# A minibinder on the strand and helix of a Yersinia pestis oxidoreductase

The surface covered here is a β-strand and its neighboring helix in an SDR family NAD(P)-dependent oxidoreductase from Yersinia pestis. The strand offers backbone hydrogen-bonding groups, and the helix mixes aliphatic side chains with glycines and alanines. A 75-residue minibinder meets them with its third strand and second helix.

Target sequence: MNDHKKRPDLEKRPDLEKQSYPEKQSLSGKRALVTGAGQGIGAAIAEGLAATGAEVICTDISRERAAATAQALNAKGYNVRAEGLDVTDSAAIDALAAALPPLDVLG

Starting binder: SRYALEGERLPDGSVEGRGYDRETGRLLFRIRLRGSDPERDYRRFAVLMQFLREAPDPRPADAAAAARAAMRAVR

All structures and binding effects below are computed, and none has been tested experimentally. Each variant is compared with the working design, the best so far. Mutations always refer to the binder.

## Y3F and R18W

Binder Tyr3 rests on target Ile41, while Arg18, in the binder's second strand, has no steady partner. In the model, this pair of mutations seems to hurt binding. The variant finds no reliable pose, so the loss cannot be assigned to either the missing hydroxyl or the added indole.

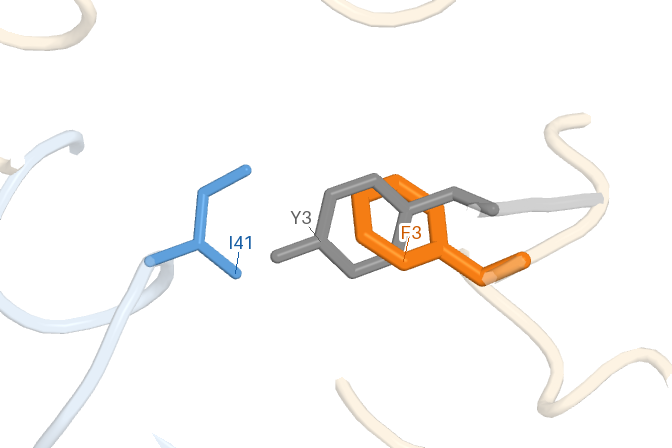
Y3F beside target Ile41, with the old side chain gray, the new one orange and target residues blue. Only one of the repeated predictions is pictured each time, with dashes for its possible hydrogen bonds; only those that persist from model to model count as bonds in the text.

## Y42N and R53I

Both positions lie in the binder's first helix, without lasting target contacts. The computation predicts that these mutations weaken binding. No convincing complex emerges, and the contacts offer no explanation, although the binder's own fold might be affected.

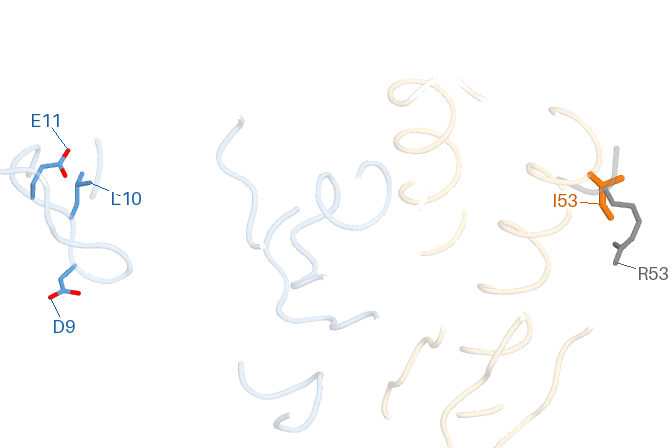
R53I with target Asp9, Leu10 and Glu11.

## R40W and R72M

These arginines, one in each binder helix, make no persistent contact with the target. Following their replacement, the binder is expected to bind about as tightly as before. The pose shifts, Trp40 grazes target Lys30 and Met72 meets target Thr52, but these additions apparently bring little, and neither is kept.

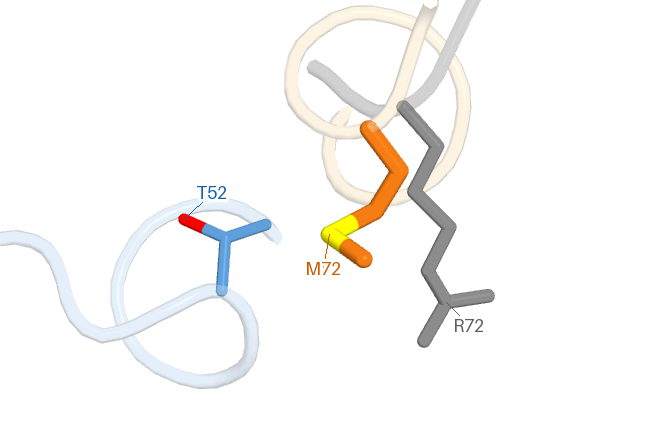
R72M near target Thr52, with the old binder laid onto the new pose.

## E6D, R40V and R72M

The same arginines change alongside first-strand Glu6, which also lacks a steady partner. The predicted effect is probably a wash. Asp6 and Val40 remain unengaged, and Met72 again reaches target Thr52 in a shifted pose. The starting binder remains the working design.

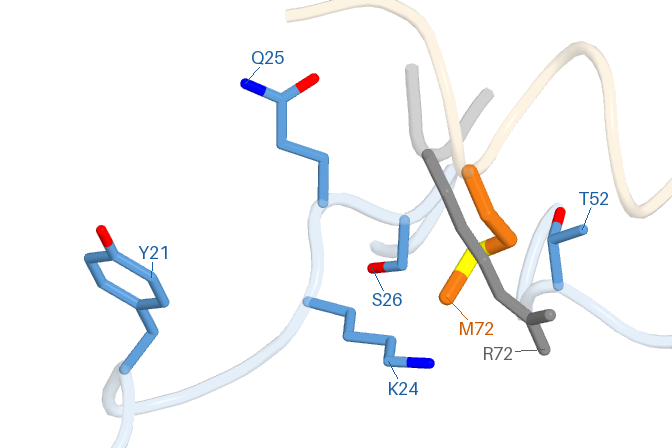
R72M with target Tyr21, Lys24, Gln25, Ser26 and Thr52.

## M71R and V74I

Met71, in the binder's second helix, lies against target Leu49 and Thr52; nearby Val74 has no regular contact. Of the working design and this variant, the better predicted binder is the working design. The variant's placement is uncertain. A charged arginine may suit the greasy Leu49 surface poorly, though V74I could contribute.

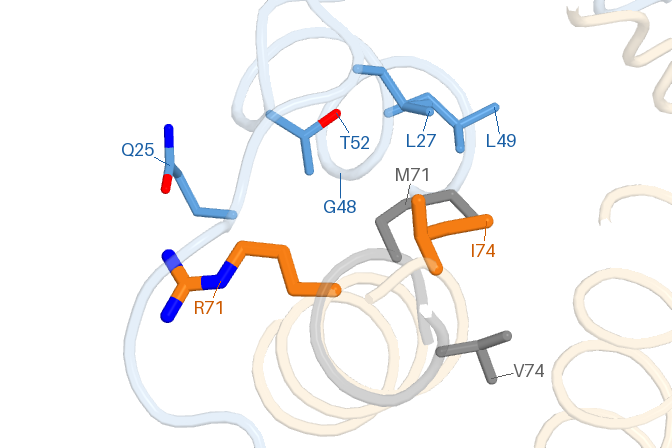
M71R and V74I, laid onto the earlier pose, near target Leu27, Leu49 and Thr52.

## R34F and R72E

Arg34, in the loop after the binder's third strand, only brushes target Lys30, Arg31 and Leu103. Binder Arg72 has no steady contact. In the model, this variant looks like a far better binder, and it becomes the working design.

The pose shifts, and Phe34 forms a backbone hydrogen bond with target Arg31 while nestling against that residue, Ala32, Leu33, Ala97 and Leu100. Binder Ser36 gains backbone hydrogen bonding to target Gly29, and Glu72 touches target Thr52. The ring plausibly covers a hydrophobic patch and removes positive charge from beside basic residues, helping the strand pairing extend. Its share cannot be separated from that of R72E.

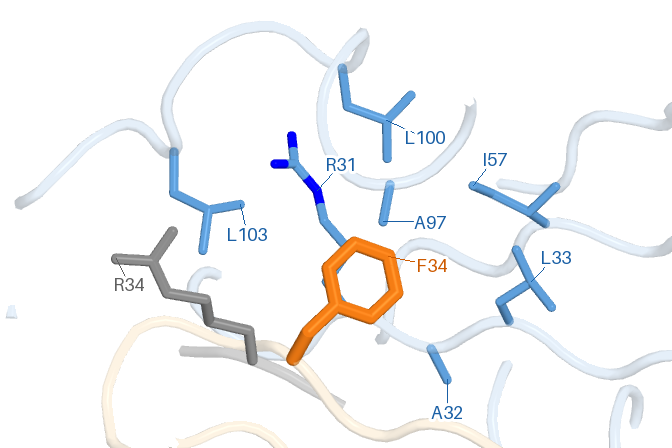
R34F among target Arg31, Ala32, Leu33, Ala97 and Leu100.

## R30A, R59T and A64R

Third-strand Arg30 pairs its backbone with target Thr35 and hydrogen-bonds to target Val87 and Ser90, also touching Ile93. Binder Arg59 is unengaged, and second-helix Ala64 sits on target Ala44. Together these mutations seem to help predicted binding, and all are carried forward.

Ala30 gives up the distant contacts but preserves the backbone pairing, while Thr59 skims target Ile41. Arg64 retains the Ala44 contact and adds a salt bridge to target Glu47. That charge pair is a plausible source of the gain, though no variant isolates it.

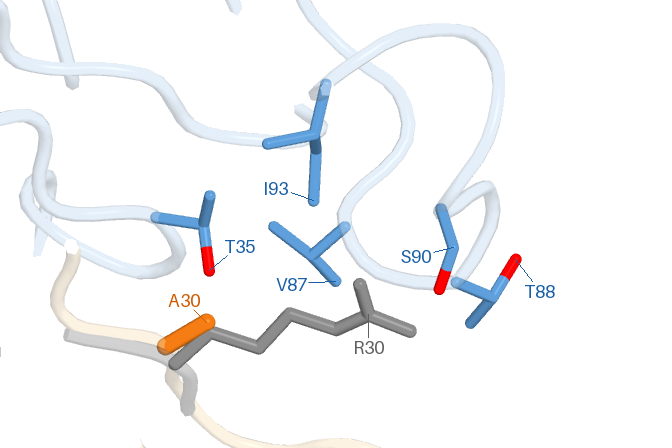
R30A with target Thr35, Val87, Thr88, Ser90 and Ile93.

## T59K and P60D

At the start of the binder's second helix, Thr59 and Pro60 lightly touch target Ile41, with Pro60 also near Ala44. These mutations are computed to weaken binding greatly. No dependable pose results. Charges beside a nonpolar surface, or the loss of proline's rigidity, could be responsible.

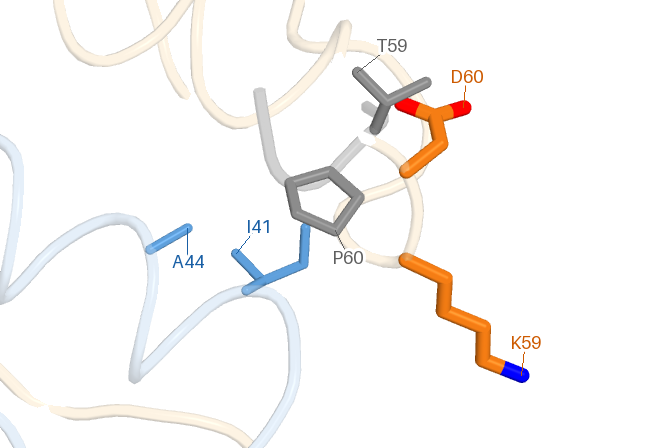
P60D and T59K, laid onto the earlier pose, beside target Ile41 and Ala44.

## L27I, L28M and A67L

Binder Leu27 grazes target Val87 and Thr88, and Leu28 grazes target Thr35 and Gly36. Second-helix Ala67 fits against target Ile45, Gly48 and Leu49. With these mutations, the binder is expected to bind less tightly.

Ile27 contacts target Thr88, Met28 stays peripheral, and Leu67 keeps alanine's partners. Binder Arg18 gains a salt bridge to target Asp94, but the Ser36 bonding to target Gly29 disappears. Glycine lets helices approach closely, so a bulkier residue opposite Gly48 may push them apart.

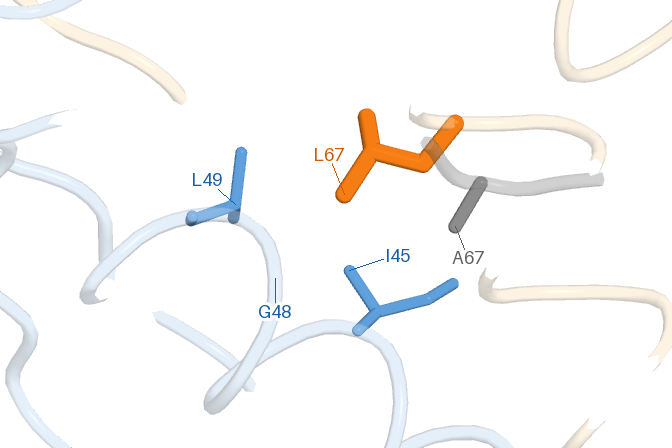
A67L against target Ile45, Gly48 and Leu49.

## P58N, R64M and A67L

Binder Pro58 has a glancing contact with target Ile41, Arg64 bridges to target Glu47, and Ala67 faces target Gly48. The prediction is a probable severe impairment. The complex cannot be modeled reliably. Methionine cannot form the salt bridge, leucine may again crowd the helix, and asparagine may loosen the preceding loop.

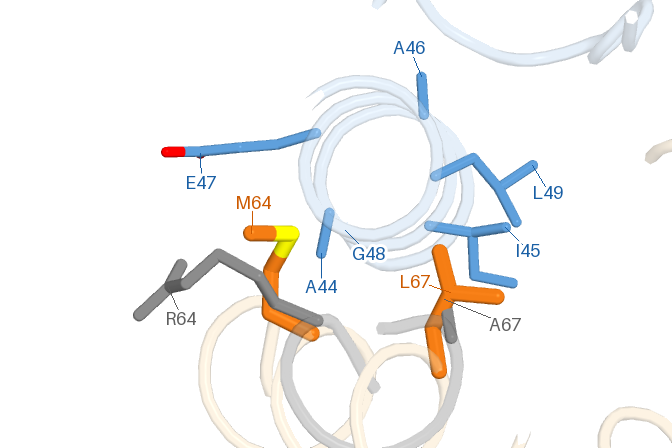
A67L and R64M, laid onto the earlier pose, along target residues Ala44 to Leu49.

## G35S and A63E

Binder loop residue Gly35 passes lightly over target Gly29, Lys30, Arg31 and Leu103, while second-helix Ala63 contacts target Ile41. Between the variant and the working design, the predictions strongly favor the working design.

Ser35 meets target Lys30 and Glu63 stays on Ile41, but the pose moves and binder Ser36 releases target Gly29. The loop may need glycine's flexibility, and a carboxylate is probably costly against isoleucine.

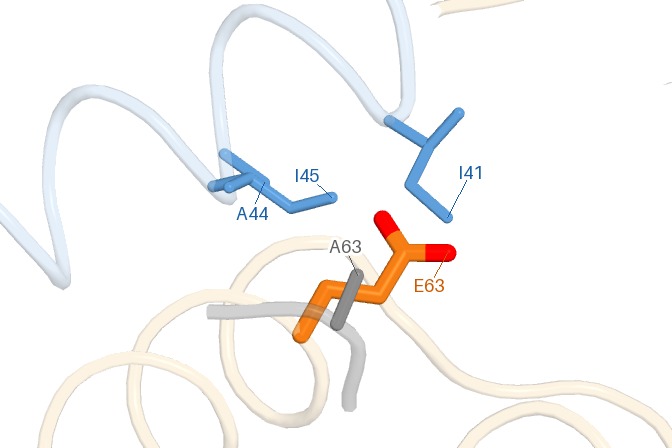
A63E with target Ile41, Ala44 and Ile45.

## F34W and A67V

Binder Phe34 covers target Arg31, Ala32, Leu33 and Leu100, and Ala67 occupies the close approach between the helices. As modeled, this variant looks like a much worse binder.

Both replacements keep most of their partners, yet the pose shifts, binder Ser36 loses target Gly29 and binder Arg68 leaves target Gly48. Extra bulk at either position may displace the binder, even though the chemistry stays hydrophobic.

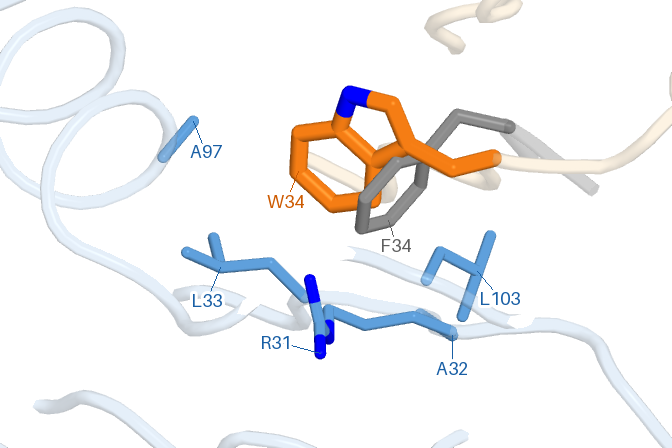
F34W with target Arg31, Ala32, Leu33 and Ala97, the old binder laid onto the new pose.

## F29Q and M71S

Third-strand Phe29 only skirts target Thr35, whereas binder Met71 spans target Lys30, Leu49 and Thr52. These mutations seem to hurt predicted binding badly.

Gln29 makes only faint contacts. Ser71 hydrogen-bonds to target Thr52 and touches Leu27 but no longer reaches Leu49. In the shifted pose, binder Phe34 also leaves target Ala32 and Leu33. The polar replacements probably cannot make up for the lost hydrophobic packing.

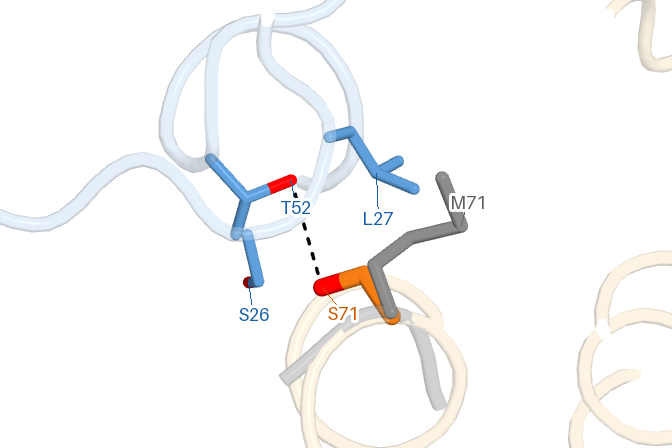
M71S with target Ser26, Leu27 and Thr52, the old binder laid onto the new pose.

## L28S and I31V

In the binder's third strand, Leu28 lies at the margin of target Thr35 and Gly36, and Ile31 presses on target Ile45. The computation predicts that this pair strengthens binding, and both mutations join the working design.

The smaller residues retain those partners. As the pose adjusts, binder Pro60 settles onto target Gly40, while the salt bridge from binder Arg32 to target Asp94 is lost. Trimming may permit a snugger fit, but the contacts do not clearly explain the gain.

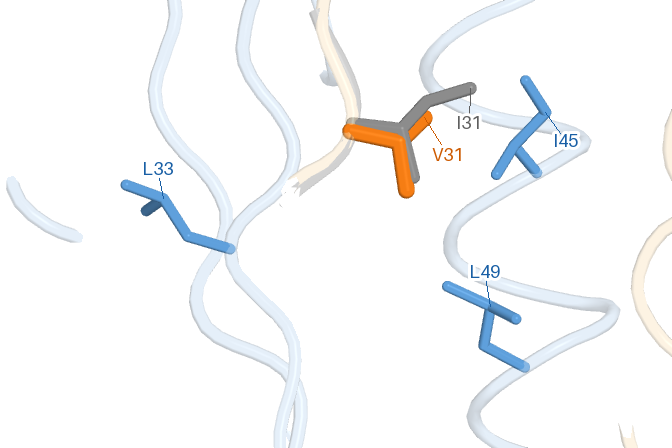
I31V with target Leu33, Ile45 and Leu49, the old binder laid onto the new pose.

## L33Y and G35D

The binder's third-strand Leu33 lightly contacts target Arg31, Ala32 and Leu49, and its Gly35 skims target Gly29 through Arg31. Following these mutations, binding is expected to be far weaker.

Tyr33 leans on target Leu49, but Asp35 forms no salt bridge with the basic residues nearby. The pose shifts and binder Pro60 leaves target Gly40. Tyrosine may act as a wedge, or the loop may again miss its glycine.

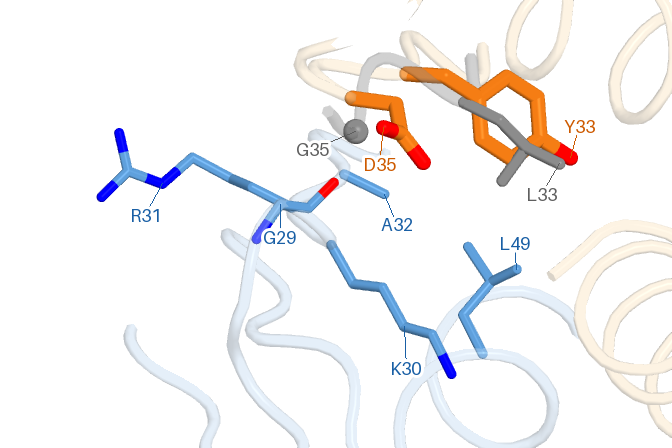
L33Y and G35D with target Gly29, Lys30, Arg31, Ala32 and Leu49.

## F34Y, R64K and M71G

Binder Phe34 lies over target Arg31, Ala32 and Leu33, Arg64 pairs with target Glu47, and Met71 covers target Lys30, Leu49 and Thr52. The modeled result is a probable large impairment.

Lys64 preserves the salt bridge, making it the least likely cause. In a shifted pose, Tyr34 leaves target Ala32 and Leu33, Gly71 loses target Leu49, and binder Ser36 loses its backbone pairing with target Gly29. Reduced hydrophobic packing at both sites is a reasonable explanation.

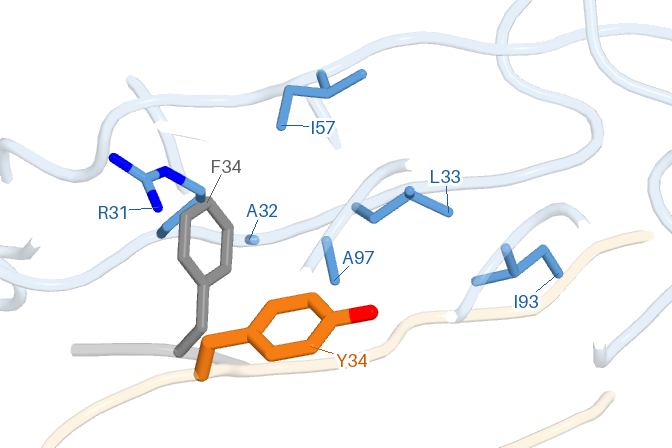
F34Y with target Arg31, Ala32, Leu33, Ile57, Ile93 and Ala97.

## The final design

The best design carries L28S, R30A, I31V, R34F, R59T, A64R and R72E. It is predicted to bind far better than the starting binder, through a confidently modeled interface.

Final binder: SRYALEGERLPDGSVEGRGYDRETGRLSFAVRLFGSDPERDYRRFAVLMQFLREAPDPTPADARAAARAAMEAVR

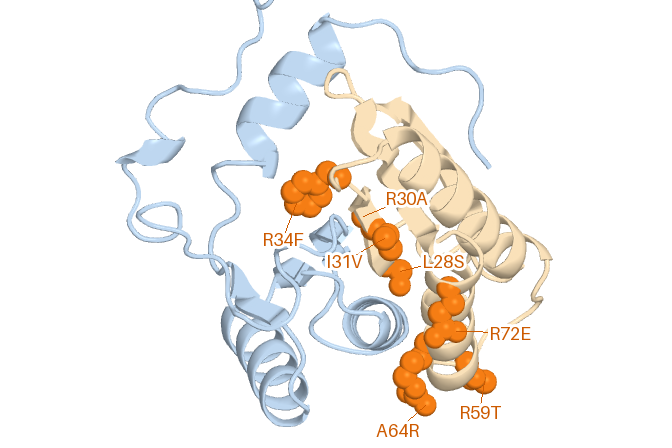
The final complex, with the target pale blue, the binder pale orange and side chains that differ from the start as orange spheres.

## What this target wants from a binder

The predictions favor extended backbone pairing, from binder positions 30, 32, 34 and 36 to target Thr35, Leu33, Arg31 and Gly29, respectively. Alanine suffices at binder position 30. Phenylalanine is favored at 34, over target Ala32 and Leu33, followed by a flexible glycine at 35.

Against the target helix, they favor closely fitted, mostly nonpolar residues: binder Tyr3, Phe29 and Val31 around target Ile41 and Ile45, Pro60 at target Gly40, small alanines at 63 and 67, and a long hydrophobic Met71 over target Leu49. A positive side chain at binder position 64 complements target Glu47.

Because mutations came in groups, the cautions are inferences. The models disfavor enlarging binder positions 34 or 67, replacing Gly35 or Met71, and placing charge against target Ile41. Added contacts do not appear to compensate for disturbing the strand pairing or the close fit between the helices.